# Substitutions in a minibinder against a bacterial hemerythrin-like domain-containing protein

Target sequence: MDIYARLKKDHDTQRALGEKIVETEGDSNERRALWRRYRVELEAHASAEEQTFYAELMSHPEASDQTRHSVSEHKDAADLVEEIEDMDMSSPGWLTKFKQLKHDIEHHVDEEEEDVFDLARKTIDDAKAEALTDRFNERKPAEEEKEAAK

Starting binder, 94 residues: SPEVRRTAREIEELMEVLGVDEEVARQFREIAAEEEFSPTQVFILPPIKKYLQRFREMTGGGANLSPADKEKLREDLEVIIYMLKKARPPRRRR

Structure prediction before any mutation:
């Protein structure tokens, strides 16, 4: 599985979890469990991606503008995650705020798959892309452990 | 390590020249105070070195930075600092 398919696998996980969360009601055990999984997946993916894929892209001047944009979207999503964590899950506004996060995440991962991956294929040679896949596969579980311990 | 300390000093000087946001600069100084990068922060060293090389090439021979180039360099440096901050091991202090 190359780096692009590997990242898309995580994006599909995020999409599927987001769809499940919007179907929950109130403060339920199901919503709590799905939200925990979603938060861990988002943060672990973003951190592993930054340490590998985006660190490499940032090394190339022709990719720095896109990398800034993508990492800024990671930061905005993390801020929204914190806001949602502070909300009462039974609040009528909780799902409204979650839908904003879901929209932002889907826009971000769509943009990565449609635009950023094409730029990366032109920028990162095959040997480097293979090394990035190996490193991402090492970093993602480590970041999952870190996030799950919070 | 002497390399991390030299790199941190170079970044500190660039933060002043480029006018990096005060809170971002404070966050970097906290990272630099440890005088070593964690194993996860080490992944960010290659882009830091290329960033510093780019700056030296653009200013070599006394060339002035355009306002647009200066802004891009500042923004790039702020992203690098954010990535370094996020890669820090968590601190468990109540």
């Amino acid at each position: 599985m190359d780096i692009y398919a590997r990242l898309k696998k995580d994006h599909d996980t995020q999409r599927a979890l987001g769809e499940k969360i919007v179907e929950t009601e109130g403060d339920s055990n199901e919503r709590r469990a799905l939200w925990r999984r979603y938060r861990v997946e988002l943060e672990a993916h973003a951190s592993a991606e930054e340490q590998t894929f985006y660190a490499e892209l940032m090394s190339h001047p022709e990719a720095s503008d896109q990398t800034r944009h993508s990492v800024s979207e990671h930061k905005d999503a993390a801020d929204l995650v914190e806001e949602i964590e502070d909300m009462d899950m039974s609040s009528p506004g909780w799902l409204t705020k979650f839908k904003q996060l879901k929209h932002d995440i889907e826009h971000h991962v769509d943009e990565e798959e449609e635009d950023v991956f094409d730029l990366a294929r032109k920028t990162i040679d095959d040997a480097k892309a293979e090394a990035l896949t190996d490193r991402f596969n090492e970093r993602k579980p480590a970041e999952e452990e870190k996030e799950a311990a919070k | 390590s002497p390399e991390v300390r030299r790199t941190a000093r170079e970044i500190e000087e660039l933060m002043e020249v480029l006018g990096v946001d005060e809170e971002v600069a404070r966050q970097f100084r906290e990272i630099a105070a440890e005088e070593e990068f964690s194993p996860t922060q080490v992944f960010i060293l290659p882009p830091i070195k290329k960033y510093l090389q780019r700056f030296r090439e653009m200013t070599g021979g006394g060339a002035n930075l355009s306002p647009a180039d200066k802004e891009k360099l500042r923004e790039d440096l702020e992203v690098i600092i954010y990535m370094l901050k996020k890669a820090r091991p968590p601190r468990r202090r109540r």

The site on the target is mostly helical. Its nonpolar residues Ala55, Met58, Pro61 and Val71 lie among charged ones, including Glu50, Asp65 and Arg68. The starting binder meets this surface mainly through helices 3 and 4.

Every structure and outcome here reflects how a prediction model sees the interface; none is a laboratory measurement. Each round makes one substitution in the parent, the best design so far.

## Round 1: E75K

Binder Glu75, on helix 4, lies against target Arg68 and forms a salt bridge with it. Reversing its charge with lysine is predicted to be tolerated, and the parent stays. The lysine still touches Arg68, which suggests that the salt bridge is dispensable.

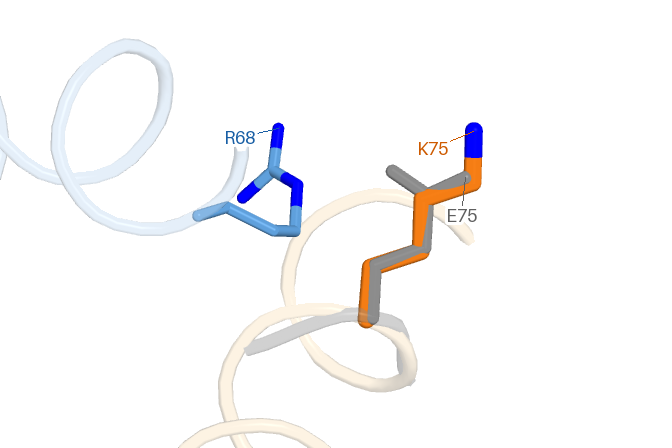
E75K beside target Arg68, with the old side chain gray, the new one orange and target residues blue. Here and below, any dashes link polar atoms that lie close in one sampled model; the text goes by what most predictions agree on, which may be fewer bonds.

## Round 2: Y82H

Histidine replaces Tyr82, a helix 4 residue resting on target Val71 and Lys75. The variant ranks lower and is dropped. Histidine keeps both contacts and adds a hydrogen bond to target Glu50, but binder Val79 loses touch with Val71. The larger tyrosine ring may fit this surface better.

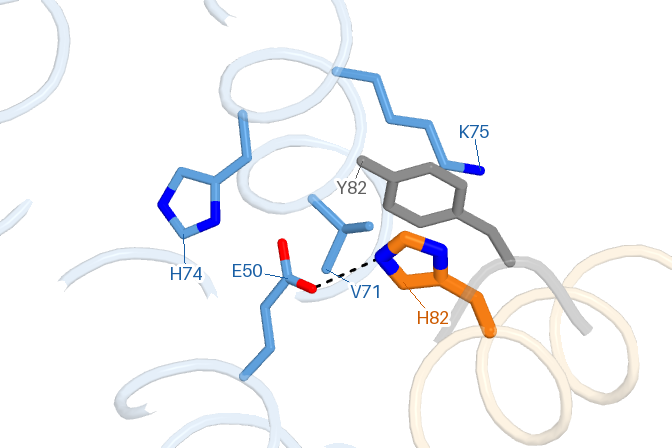
Y82H with target Glu50, Val71, His74 and Lys75.

## Round 3: M83I

Met83, on helix 4, touches target Ala55 and is changed to isoleucine. Predicted affinity increases, making this the new parent. Ile83 keeps Ala55 and also meets target Glu50 and Gln51. Its branched, less flexible side chain probably sits more snugly here.

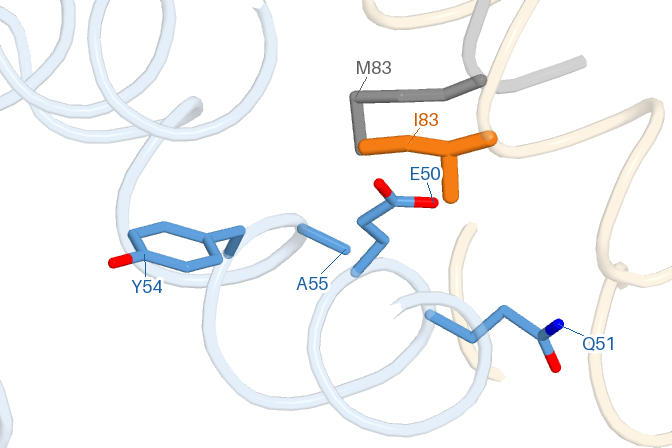
M83I with target Glu50, Gln51, Tyr54 and Ala55.

## Round 4: V79F

One helical turn away, binder Val79, now touching only target Arg68, becomes phenylalanine. The predicted effect is positive, and the substitution is kept. The ring reaches target Glu50, Tyr54, Met58 and Val71. Covering this largely nonpolar patch seems to outweigh the salt bridges lost by binder Lys72 and Glu75.

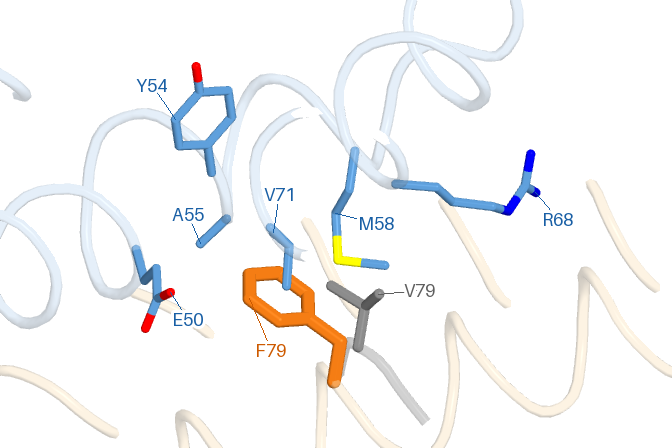
V79F with target Glu50, Tyr54, Ala55, Met58, Arg68 and Val71.

## Round 5: K50E

On helix 3, Lys50 contacts target Ser59 and hydrogen-bonds to His60. Switching it to glutamate is predicted to be advantageous, and the variant becomes the parent. The new carboxylate pairs with target Lys128, plausibly outweighing repulsion from target Glu56. Binder Lys72 and Glu75 also regain their salt bridges.

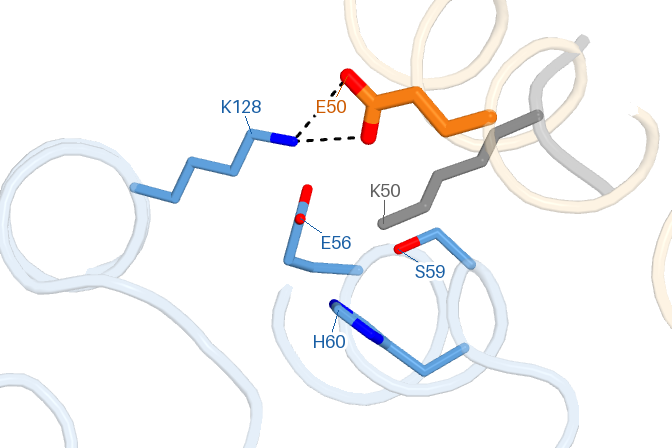
K50E with target Glu56, Ser59, His60 and Lys128.

## Round 6: E75D

Binder Glu75, again paired with target Arg68, is shortened by one carbon to aspartate. Predicted affinity decreases sharply, so glutamate stays. Aspartate touches Arg68 but forms no salt bridge. Since lysine also lacks that bridge and is tolerated in round 1, the likelier cause is aspartate's shorter reach or its poorer fit in a helix.

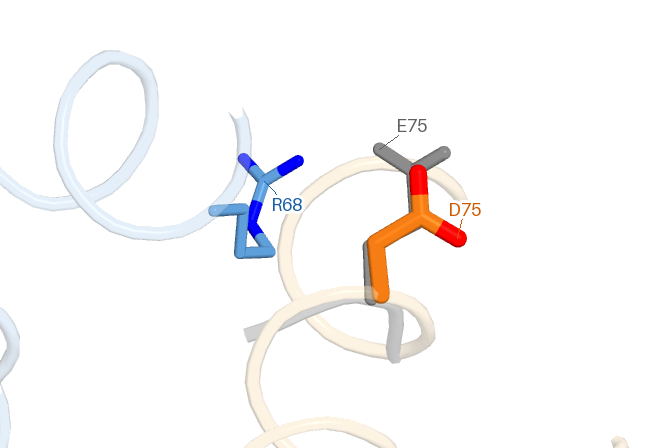
E75D beside target Arg68.

## Round 7: K72R

Lys72, on helix 4, hydrogen-bonds to target Ser64 and the Pro61 backbone, and forms a salt bridge with Asp65 close to Arg68. With arginine here, the design ranks far lower and is discarded. The hydrogen bonds survive, but the Asp65 bridge and the packing against Pro61 disappear. The bulkier group may fit poorly, leaving repulsion from Arg68 uncompensated.

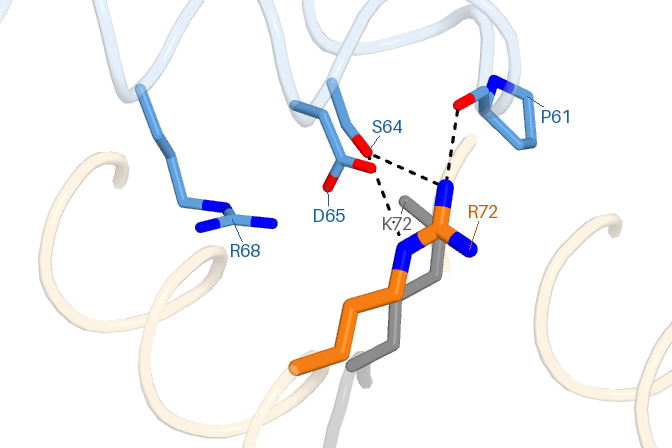
K72R with target Pro61, Ser64, Asp65 and Arg68.

## Round 8: E50F

The binder's Glu50, paired with target Lys128 and near target Glu56, becomes phenylalanine. This is predicted to be severely damaging, and the parent stands. The ring leans on target Ser59 but cannot form a salt bridge. Together with round 5, this suggests that the position favors a negative charge.

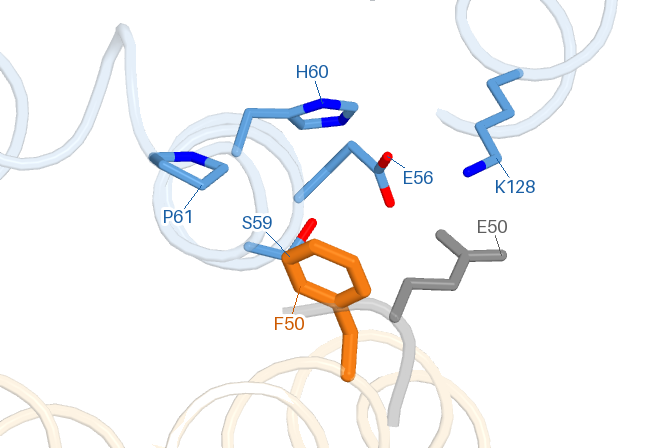
E50F with target Glu56, Ser59, His60, Pro61 and Lys128.

## Round 9: F55V

Valine replaces Phe55, which lies against target Pro61 from helix 3. The ranking hardly moves, and the parent is retained. Valine makes no lasting target contact, and binder Glu50 and Glu75 lose their salt bridges. New packing by binder Phe43, Tyr51 and Ile83 may compensate.

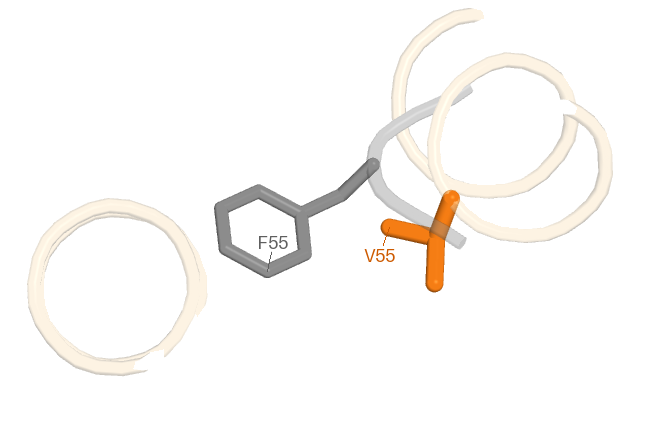
F55V, with the old binder overlaid on the new pose.

## Round 10: I80F

Ile80, on helix 4, contacts target Met58. With phenylalanine in its place, the design is more likely to bind, by the model, and is carried forward. Phe80 has the same partner, so the contacts alone do not explain the gain. An aromatic ring may simply cover the methionine better.

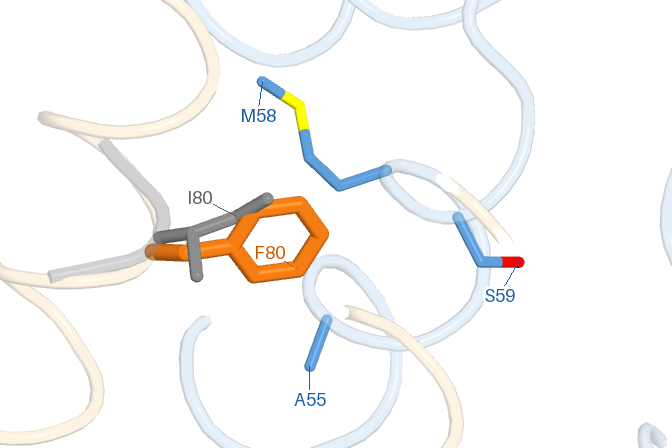
I80F with target Ala55, Met58 and Ser59.

## Round 11: P47A

Pro47, on helix 3, only grazes target Ala55, Glu56 and Ser59. Changing it to alanine has a neutral predicted effect and is not adopted. Alanine brushes Ala55 and Ser59, so neither residue appears to contribute much.

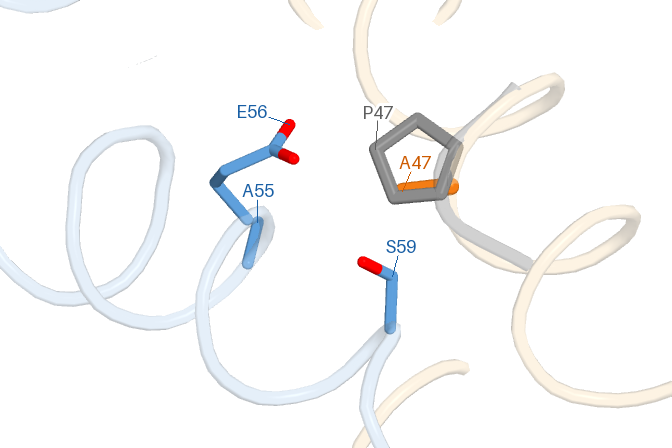
P47A with target Ala55, Glu56 and Ser59.

## Round 12: Y82S

Binder Tyr82, now hydrogen-bonded to target Glu50 and resting against it and Lys75, becomes serine. The predicted effect is negative, so tyrosine remains. Serine has a hydroxyl too, but holds no stable contact with the target. As in round 2, a large ring seems to matter.

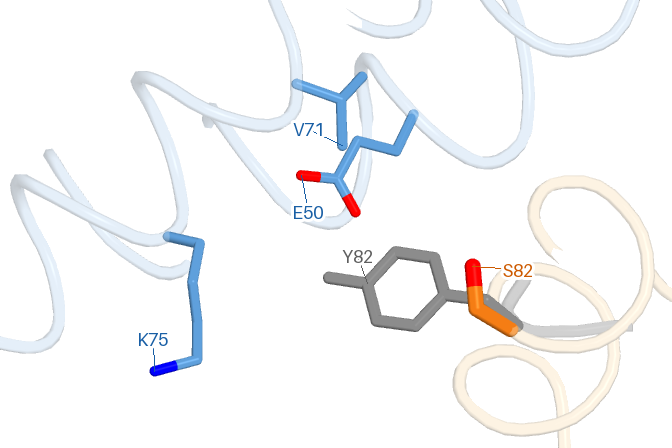
Y82S with target Glu50, Val71 and Lys75.

## Round 13: E75K

Lysine replaces binder Glu75 in the current parent, where the glutamate still pairs with target Arg68. The two designs rank about equally, and the parent is unchanged. Lysine lies along Arg68 despite their like charges, supporting the idea that a long side chain matters more than its charge.

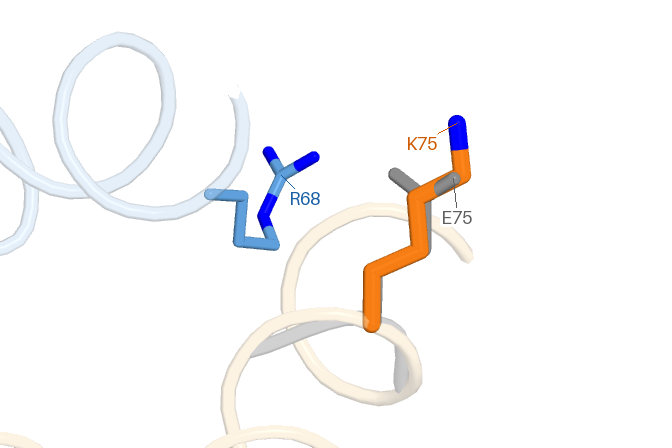
E75K next to target Arg68.

## Round 14: E57V

Glu57, on helix 3, has no consistent contact with the target. With valine there, the design is less likely to bind, by the model, and is set aside. Valine makes no such contact either. Its branching near the backbone suits helices poorly, so the cost may arise within the binder.

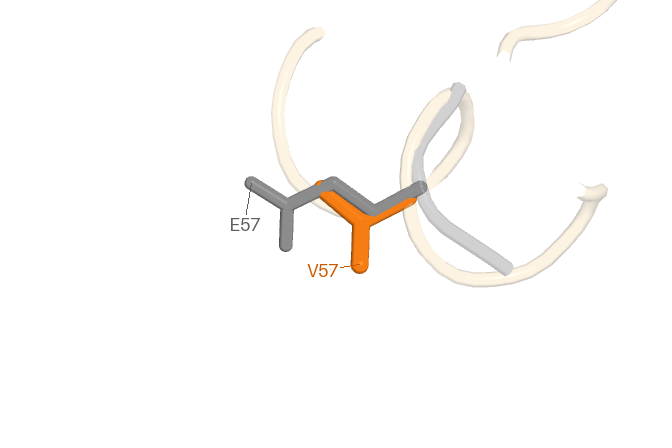
E57V on the binder.

## Round 15: A8I

Ala8, a helix 1 residue without a regular target partner, becomes isoleucine. The predicted effect is strongly negative, and alanine is kept. Ile8 also lacks a partner, and the contacts gained elsewhere do not explain the drop. The extra bulk might disturb how the binder's helices fit together.

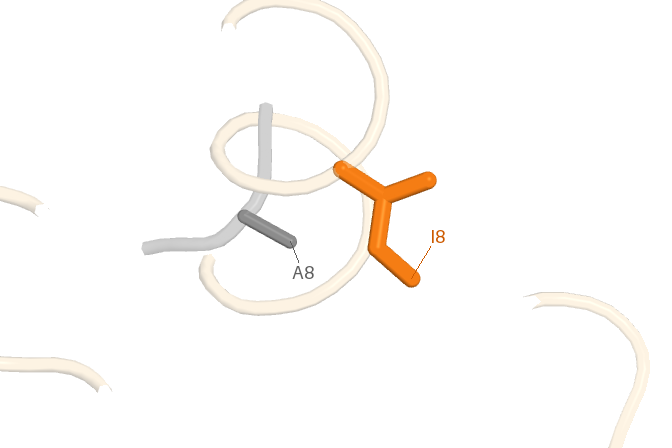
A8I on the binder.

## Round 16: K86M

Lys86, on helix 4, forms a salt bridge with target Glu50 and touches Gln51. Methionine is predicted to be tolerated but does not displace the parent. It lies against target Ser47, Glu50 and Gln51, so packing may make up for the lost charge pair.

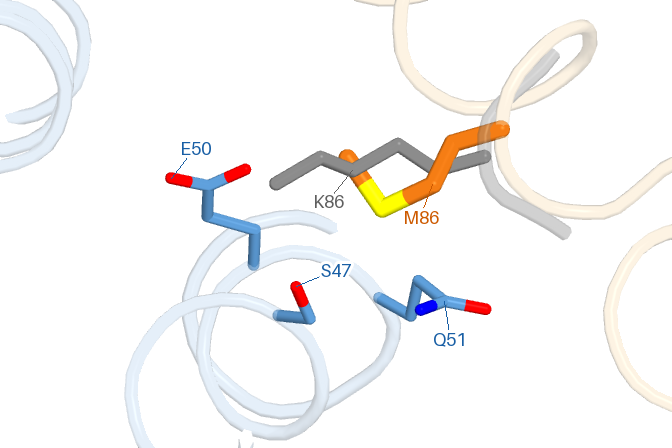
K86M with target Ser47, Glu50 and Gln51.

## The final design: K50E, V79F, I80F and M83I

The best design emerges from round 10, carries these four substitutions and ranks far higher than the start, with a confidently predicted interface.

Final sequence: SPEVRRTAREIEELMEVLGVDEEVARQFREIAAEEEFSPTQVFILPPIKEYLQRFREMTGGGANLSPADKEKLREDLEFFIYILKKARPPRRRR

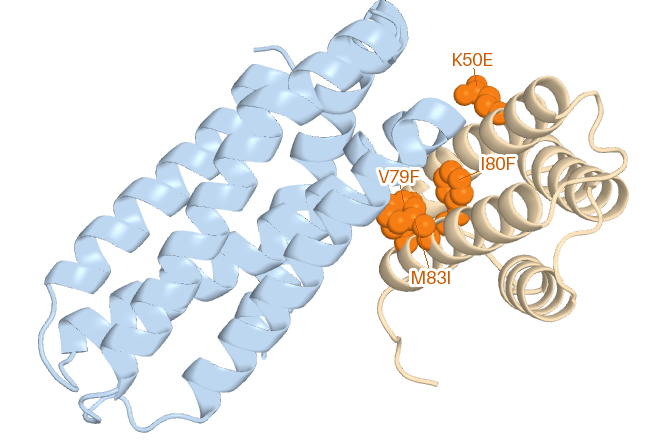
The final complex, with the target pale blue, the binder pale orange and side chains that differ from the start as orange spheres.

## What this target wants from a binder

The predictions favor a substantial nonpolar face on helix 4. Binder Phe79 and Phe80 both cover target Met58, with Phe79 extending to Thr67, Arg68 and Val71, while binder Ile83 sits against target Glu50 and Ala55. At binder position 82, tyrosine is preferred to histidine or serine.

Around that center, they favor well-placed charges: glutamate at binder position 50, facing target Lys128, and lysine at 72, facing target Asp65. Position 75 appears to need length, accepting either glutamate or lysine. Binder Asp76 pairs with target Arg68, and binder Tyr51 and Arg54 hold the target's Ser59 to Pro61 stretch, though no round tests these residues.

The model tolerates P47A, F55V and K86M individually. It argues most strongly against aspartate at binder position 75, arginine at 72 and phenylalanine at 50, so even a swap that preserves charge can be costly. It also disfavors A8I strongly and E57V plainly, which suggests that positions away from the target need side chains that suit the binder's own fold.